The target is an archaeal translation initiation factor 5A-like N-terminal domain-containing protein.

Target sequence: MKKSAKEIKKDDEILVAGKKCKVLGIEISDIGKHGKSKVRLELLTPENEKLVIIRPDDYPFEVV

Starting antibody Fv, each chain numbered sequentially: VH: EVQLVQSGAEVKKPGASVKVSCKASGYTSTFGFIHWVRQAPGQGLEWIGYIDPGSGKTTYRRKFQGRVTMTADTSTSTVYMELSSLRSEDTAVYYCARPDVILSDFFYLFYWGQGTLVTVSS VL: DVQVTQSPSSLSASVGDRVTITCRSSQSLQYSPDFDLLSWYLHKPGKAPQLLIYEASIRASGVPDRFSGSGSGTDFTLTISSLQPEDFATYYCQQSRELPLTFGQGTKVEIK

In silico complex, binder last:
Amino acid sequence: MKKSAKEIKKDDEILVAGKKCKVLGIEISDIGKHGKSKVRLELLTPENEKLVIIRPDDYPFEVV
Amino acid sequence: EVQLVQSGAEVKKPGASVKVSCKASGYTSTFGFIHWVRQAPGQGLEWIGYIDPGSGKTTYRRKFQGRVTMTADTSTSTVYMELSSLRSEDTAVYYCARPDVILSDFFYLFYWGQGTLVTVSS
Amino acid sequence: DVQVTQSPSSLSASVGDRVTITCRSSQSLQYSPDFDLLSWYLHKPGKAPQLLIYEASIRASGVPDRFSGSGSGTDFTLTISSLQPEDFATYYCQQSRELPLTFGQGTKVEIK
Repeated sequence: MKKSAKEIKKDDEILVAGKKCKVLGIEISDIGKHGKSKVRLELLTPENEKLVIIRPDDYPFEVV
Repeated sequence: EVQLVQSGAEVKKPGASVKVSCKASGYTSTFGFIHWVRQAPGQGLEWIGYIDPGSGKTTYRRKFQGRVTMTADTSTSTVYMELSSLRSEDTAVYYCARPDVILSDFFYLFYWGQGTLVTVSS
Repeated sequence: DVQVTQSPSSLSASVGDRVTITCRSSQSLQYSPDFDLLSWYLHKPGKAPQLLIYEASIRASGVPDRFSGSGSGTDFTLTISSLQPEDFATYYCQQSRELPLTFGQGTKVEIK
């Protein structure tokens, strides 16, 4: 099932570069100049590391 | 800042093996994939495969299956590509490259090593 | 395997010219609506390739505004709006829709 980045919720499990990560936090920023807003996701990797990623708000994630 | 630094040029005879290293800096997580791409003289770019340094899992292009082995040493942030049974057509510049997982899940190669020339001649 | 084919194979142009390079894929590169898995690289002799455009139209960090990407599905275009002397290079498109990753054969841009 796919969701856009702006639809992702805390505790969702999403594929990031083919690995299942748990969403720990979400922050949506205001739109930059002439661009789309960005979604900042804090993730827990399978290795139990924190990873921060940034995607456009319409970025398609695979929700597992 | 992400940097990929490769080992130096190699000269090999047909039938030998070569092992090229690629050390990552500025990005110390085991998350993400390291790809290898080569360019033979007068030719375009050719993808060889990738390794997930965290798990050691590899995927190789079919033509290299059985001749290529990729390994990772996460304690030194280094991956290796070994190509065996070398032939003259394996003469190429070999690049390691990686996506930027912060920006995309897909295999767009944002960061490239400087390249390692491998020459196979008798 | 997905094949990508570039046109032209080479071209000569003057500084200030608008340059257009096309890339055609044997299969659709669309992952989802308005989301196509194609990138463009610049490659100069003796240097590593440099990513210019990813996701068909997104300019990589530090890439000048004169470079733009467009297209969808099977047909893609790289445009250099005003060619500069440093743009002399070979350009490659790359599909990321399926493994193996595949590159176009390259387009050599020569400055007159």

All structures and outcomes here come from computation, not from measurement.

## VH L103D

What happens when aspartate replaces VH L103 in CDR-H3?

The mutant comes out far behind the starting template in the prediction. Leucine only grazes target I54, R55 and Y59, and the mutant cannot be placed reliably. Charge may be unwelcome here, but these light contacts do not explain so large a loss.

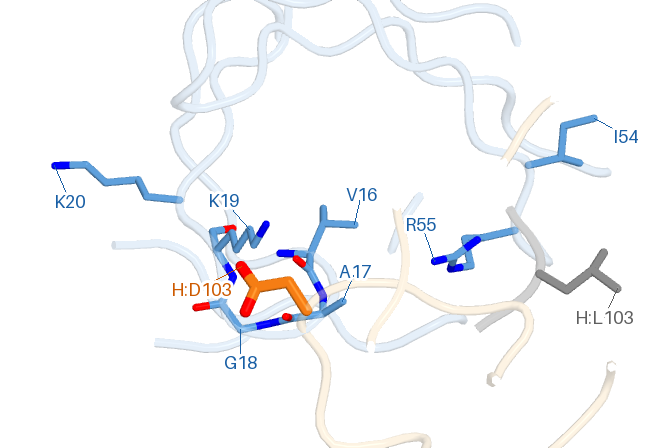
VH L103D overlaid on the template's pose near target I54 and R55, with the old side chain gray, the new orange and target residues blue. Each close-up shows one of several predicted models, with close polar atoms joined by dashes; the text goes by what most predictions agree on, which may be fewer bonds.

## VH D52S and VL Y31E

How does VH D52S in CDR-H2 fare with VL Y31E in CDR-L1?

The pair is expected to reduce affinity sharply, and no dependable binding mode emerges. Serine cannot keep the salt bridge to target K19, while glutamate removes a ring resting against target K2 and P60. Either loss could be responsible.

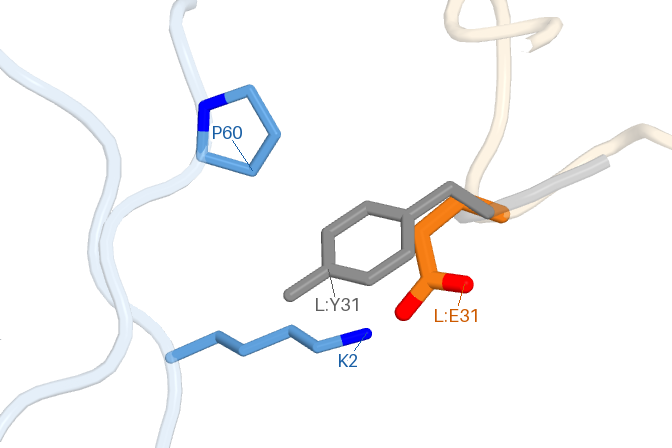
VL Y31E overlaid on the template's pose beside target K2 and P60.

## VH D105Y and VL Y31D

What if VH D105Y in CDR-H3 accompanies VL Y31D?

The prediction puts this mutant far behind, with its placement uncertain. In the template, VH D105 forms a salt bridge with target R55 and hydrogen-bonds to target Y59 and the A17 backbone. Tyrosine probably fits this polar network poorly, though losing the VL ring may also matter.

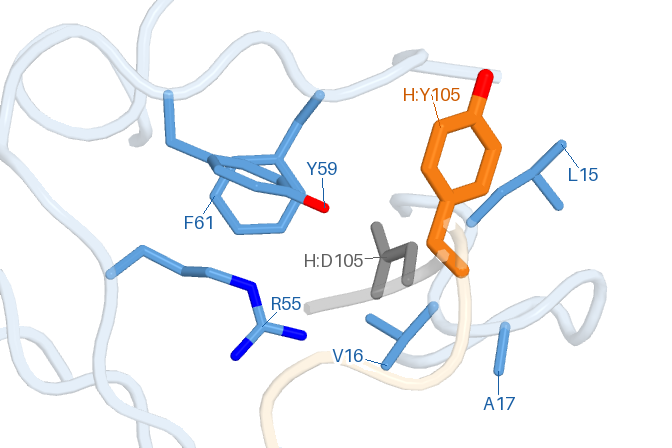
VH D105Y overlaid on the template's pose among target A17, R55 and Y59.

## VH D105W

What does VH D105W do alone?

A large reduction in affinity is expected, again without a settled pose. This isolates the position: a bulky indole cannot replace the salt bridge to target R55 and probably crowds the site.

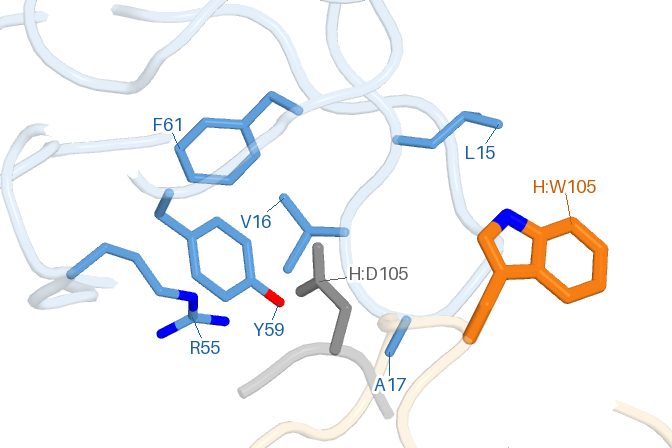
VH D105W overlaid on the template's pose among target A17, R55 and Y59.

## VL F35L

What follows from VL F35L in CDR-L1?

The mutant comes out ahead in the prediction and becomes the template. Phenylalanine lies against target Y59 and P60, whereas leucine keeps only Y59. Elsewhere, VH T30 gains hydrogen bonds to target E49 and VH F33 meets target K19, although VL Y31 loses target K2. The smaller hydrophobic side chain may let the antibody settle differently.

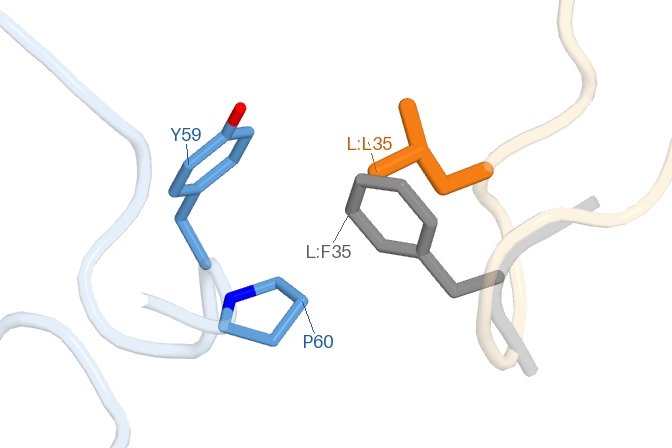
VL F35L beside target Y59 and P60.

## VH P99V and D105N

How does CDR-H3 respond to VH P99V with D105N?

Together they are expected to enhance affinity, and both enter the template. Asparagine trades the salt bridge to target R55 for a hydrogen bond, pairs backbone to backbone with target A17, and rests against target Y59 and F61. Valine just reaches A17, where proline had no steady contact. A neutral amide may suit this partly aromatic site, or removing proline may relax the loop.

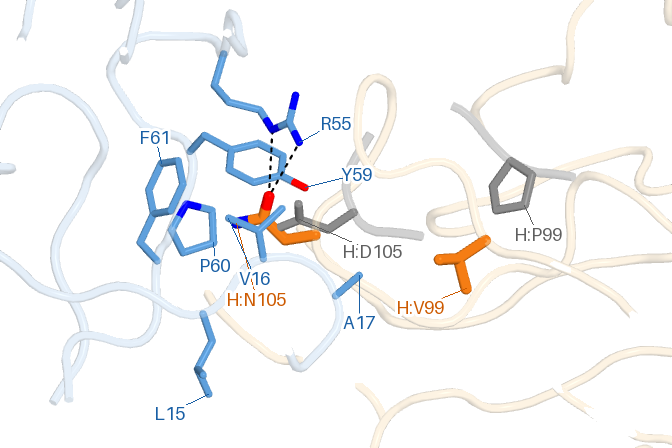
VH D105N and P99V with target A17, R55, Y59 and F61.

## VL L35I and R97K

Where does VL L35I with R97K in CDR-L3 leave the design?

It falls behind in the prediction. Isoleucine touches target Y59 and P60, as leucine now does, and lysine avoids arginine's closeness to the positive target K2. However, VL D34 approaches the negative target D58, VH F106 loses target Y59, and VL Y31 loses a hydrogen bond to target E62. These indirect costs may outweigh the relief.

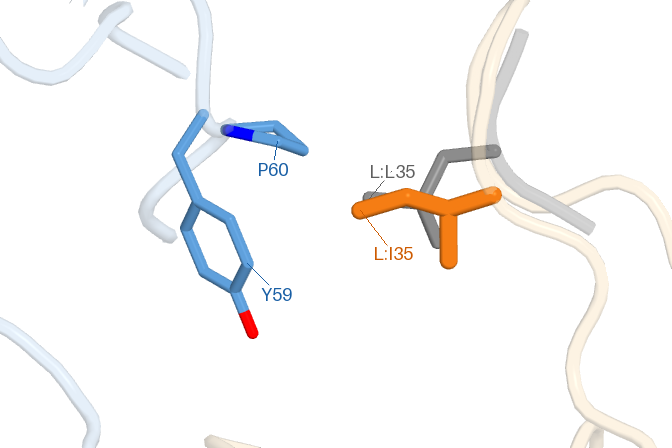
VL L35I beside target Y59 and P60.

## VH L103V and VL Y31W

What comes of combining VH L103V and VL Y31W?

Reduced affinity is expected. Valine, like leucine, only brushes target R55. Tryptophan spreads onto target F61 and E62 but gives up tyrosine's hydrogen bond to E62, while VH N105 and F106 each lose a contact with target Y59. The broader ring may not repay those losses, though its effect is not isolated.

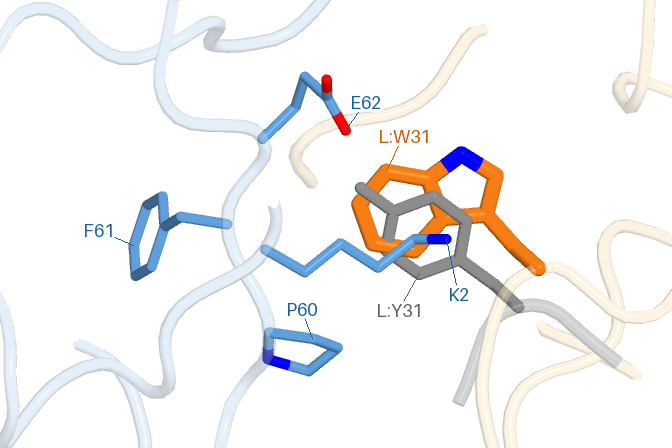
VL Y31W with target K2, P60, F61 and E62.

## VH I102L and N105D

What if VH N105D restores aspartate, alongside VH I102L?

This mutant comes out far behind in the prediction. VH L102 preserves the backbone hydrogen bond to target R55. Aspartate regains its salt bridge with R55 but loses the backbone pairing with target A17, and VH F107 also leaves A17. Close fit may matter more than charge pairing, although leucine could share the blame.

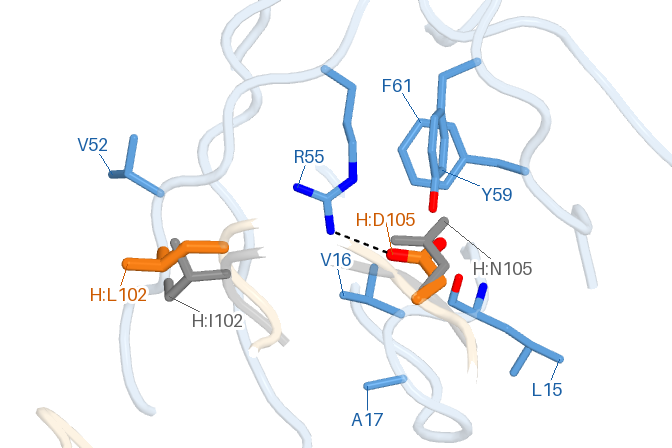
VH N105D and I102L near target A17, R55 and Y59.

## VH F31N and S55N

How do VH F31N in CDR-H1 and S55N in CDR-H2 compare with the template?

They come out ahead in the prediction, and both are kept. VH N31 gives up phenylalanine's packing against target K19, T45 and L51, while VH N55, like serine, skims target E47. The gains appear in CDR-H3: VH V99 settles against target A17, the VH S104 backbone bonds to target R55, and VH N105 bonds to the target P60 backbone. The benefit may therefore be indirect.

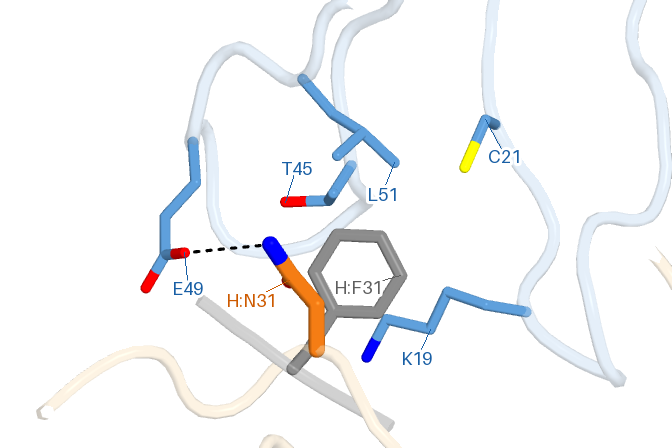
VH F31N near target K19, T45, E49 and L51.

## VH N105T

What is the effect of VH N105T?

It is expected to reduce affinity greatly. Threonine still hydrogen-bonds to target A17, R55 and Y59 but misses the P60 backbone, and VH V101 loses its contacts with target V16 and R55. The shorter, branched side chain seems unable to support the same loop arrangement.

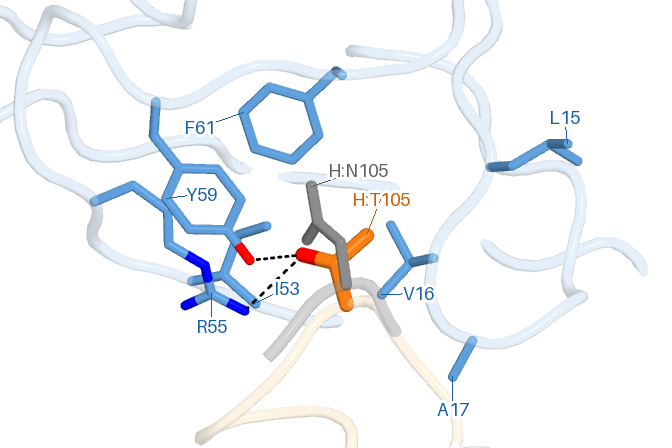
VH N105T among target A17, R55, Y59 and F61.

## VH N55H

How does VH N55H affect the design?

The prediction is essentially level, so the template stays. Histidine makes fuller contact with target P46 and E47, but VH T30 loses its hydrogen bond to target E49. The gain and loss may cancel.

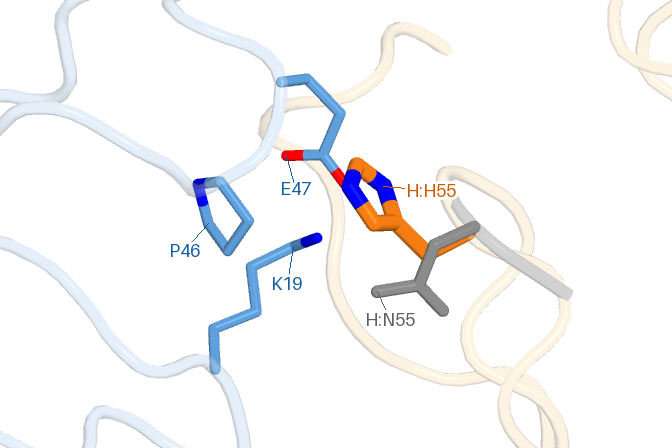
VH N55H near target K19, P46 and E47.

## VH F33Y

What happens when VH F33Y adds a hydroxyl in CDR-H1?

The mutant lands far behind in the prediction. The ring still lies against target G18 and K19, and tyrosine adds a hydrogen bond to the G18 backbone. These contacts do not explain the result, though stripping water from the hydroxyl could be costly.

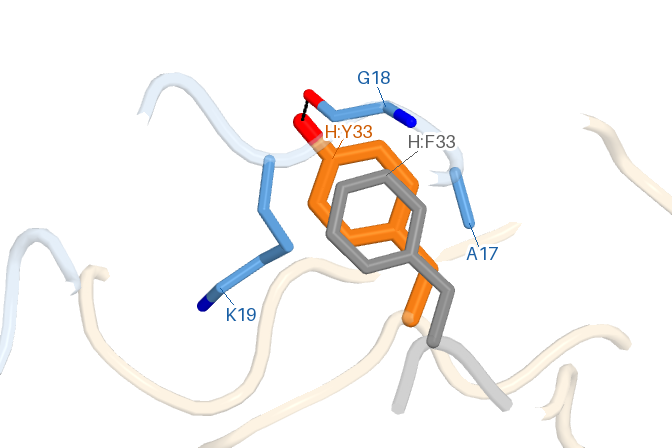
VH F33Y beside target A17, G18 and K19.

## VH N31H and V99I

What do the larger side chains of VH N31H and V99I bring?

They are expected to reduce affinity. Histidine gains a hydrogen bond to target E49, but isoleucine contacts target A17 more loosely than valine. The bonds from VH S104 to target R55 and VH N105 to target P60 also disappear, suggesting that added bulk at either position shifts CDR-H3.

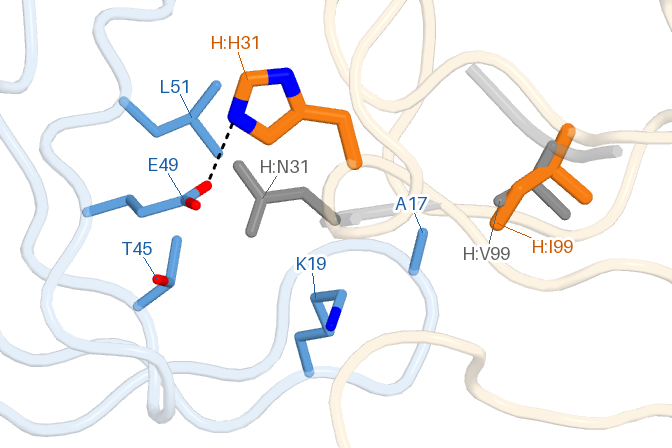
VH N31H and V99I with target A17, K19 and E49.

## VH F33L and N105Q

How does VH F33L fare with VH N105Q?

In the prediction, the pair comes out far behind. Leucine scarcely reaches target G18 and K19, which the ring covered. Glutamine keeps bonds to target A17, R55 and Y59 but not P60, and VH V101 and S104 lose their backbone bonds to R55. Lost ring packing and an overlong amide are both plausible causes.

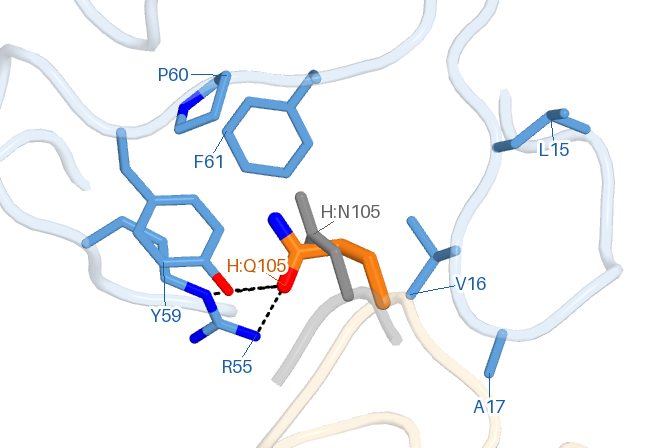
VH N105Q among target A17, R55, Y59 and P60.

## VH T30R and VL Y31W

What results from VH T30R in CDR-H1 with VL Y31W?

A steep reduction in affinity is expected. Arginine replaces threonine's hydrogen bond to target E49 with a salt bridge. Tryptophan, however, again lacks the bond to target E62, and VH S104 loses target R55. The new charge pair apparently cannot compensate, though neither edit is tested alone.

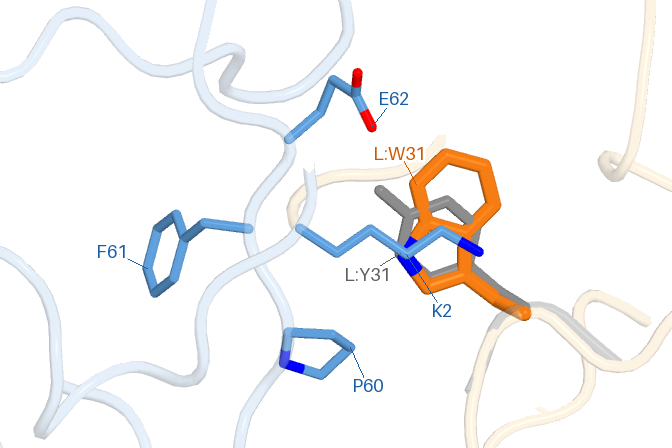
VL Y31W near target K2, P60 and E62.

## What the target wants

The best design carries VH F31N, S55N, P99V and D105N with VL F35L. It comes out far ahead of the start in the prediction, with a moderately confident interface.

Its sequence: VH: EVQLVQSGAEVKKPGASVKVSCKASGYTSTNGFIHWVRQAPGQGLEWIGYIDPGNGKTTYRRKFQGRVTMTADTSTSTVYMELSSLRSEDTAVYYCARVDVILSNFFYLFYWGQGTLVTVSS VL: DVQVTQSPSSLSASVGDRVTITCRSSQSLQYSPDLDLLSWYLHKPGKAPQLLIYEASIRASGVPDRFSGSGSGTDFTLTISSLQPEDFATYYCQQSRELPLTFGQGTKVEIK

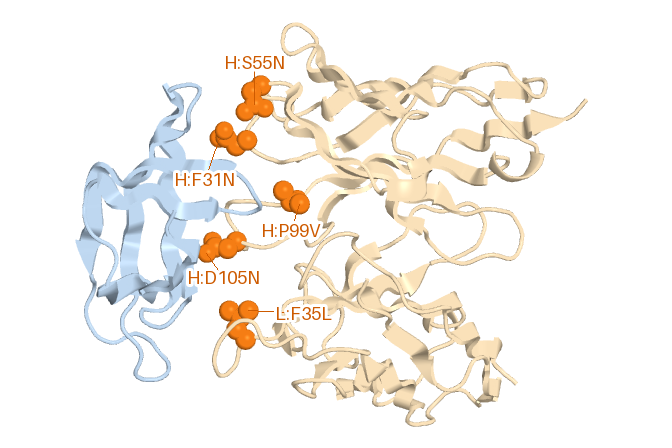
The whole final complex, with the target pale blue, the binder pale orange and side chains that differ from the start as orange spheres.

The predictions favor a CDR-H3 that holds target R55 through the backbones of VH V101, I102 and S104, with VH V99 and F107 against target A17. Asparagine is preferred at VH 105, where it links target A17, R55, Y59 and P60. Around this core, they favor phenylalanine at VH 33 over target G18 and K19, aspartate at VH 52 opposite K19, and leucine at VL 35 against target Y59 and P60. Tyrosine at VL 31 supplies both packing and a hydrogen bond to target E62. Support for VH V99, VH D52 and VL Y31 comes only from paired edits, while VH 55 accepts asparagine or histidine.

The predictions argue against aspartate at VH 103, tyrosine at VH 33, and threonine or bulky rings at VH 105. An added salt bridge or hydrogen bond is no guarantee of a predicted gain, especially when CDR-H3 loses backbone contacts in the same mutant.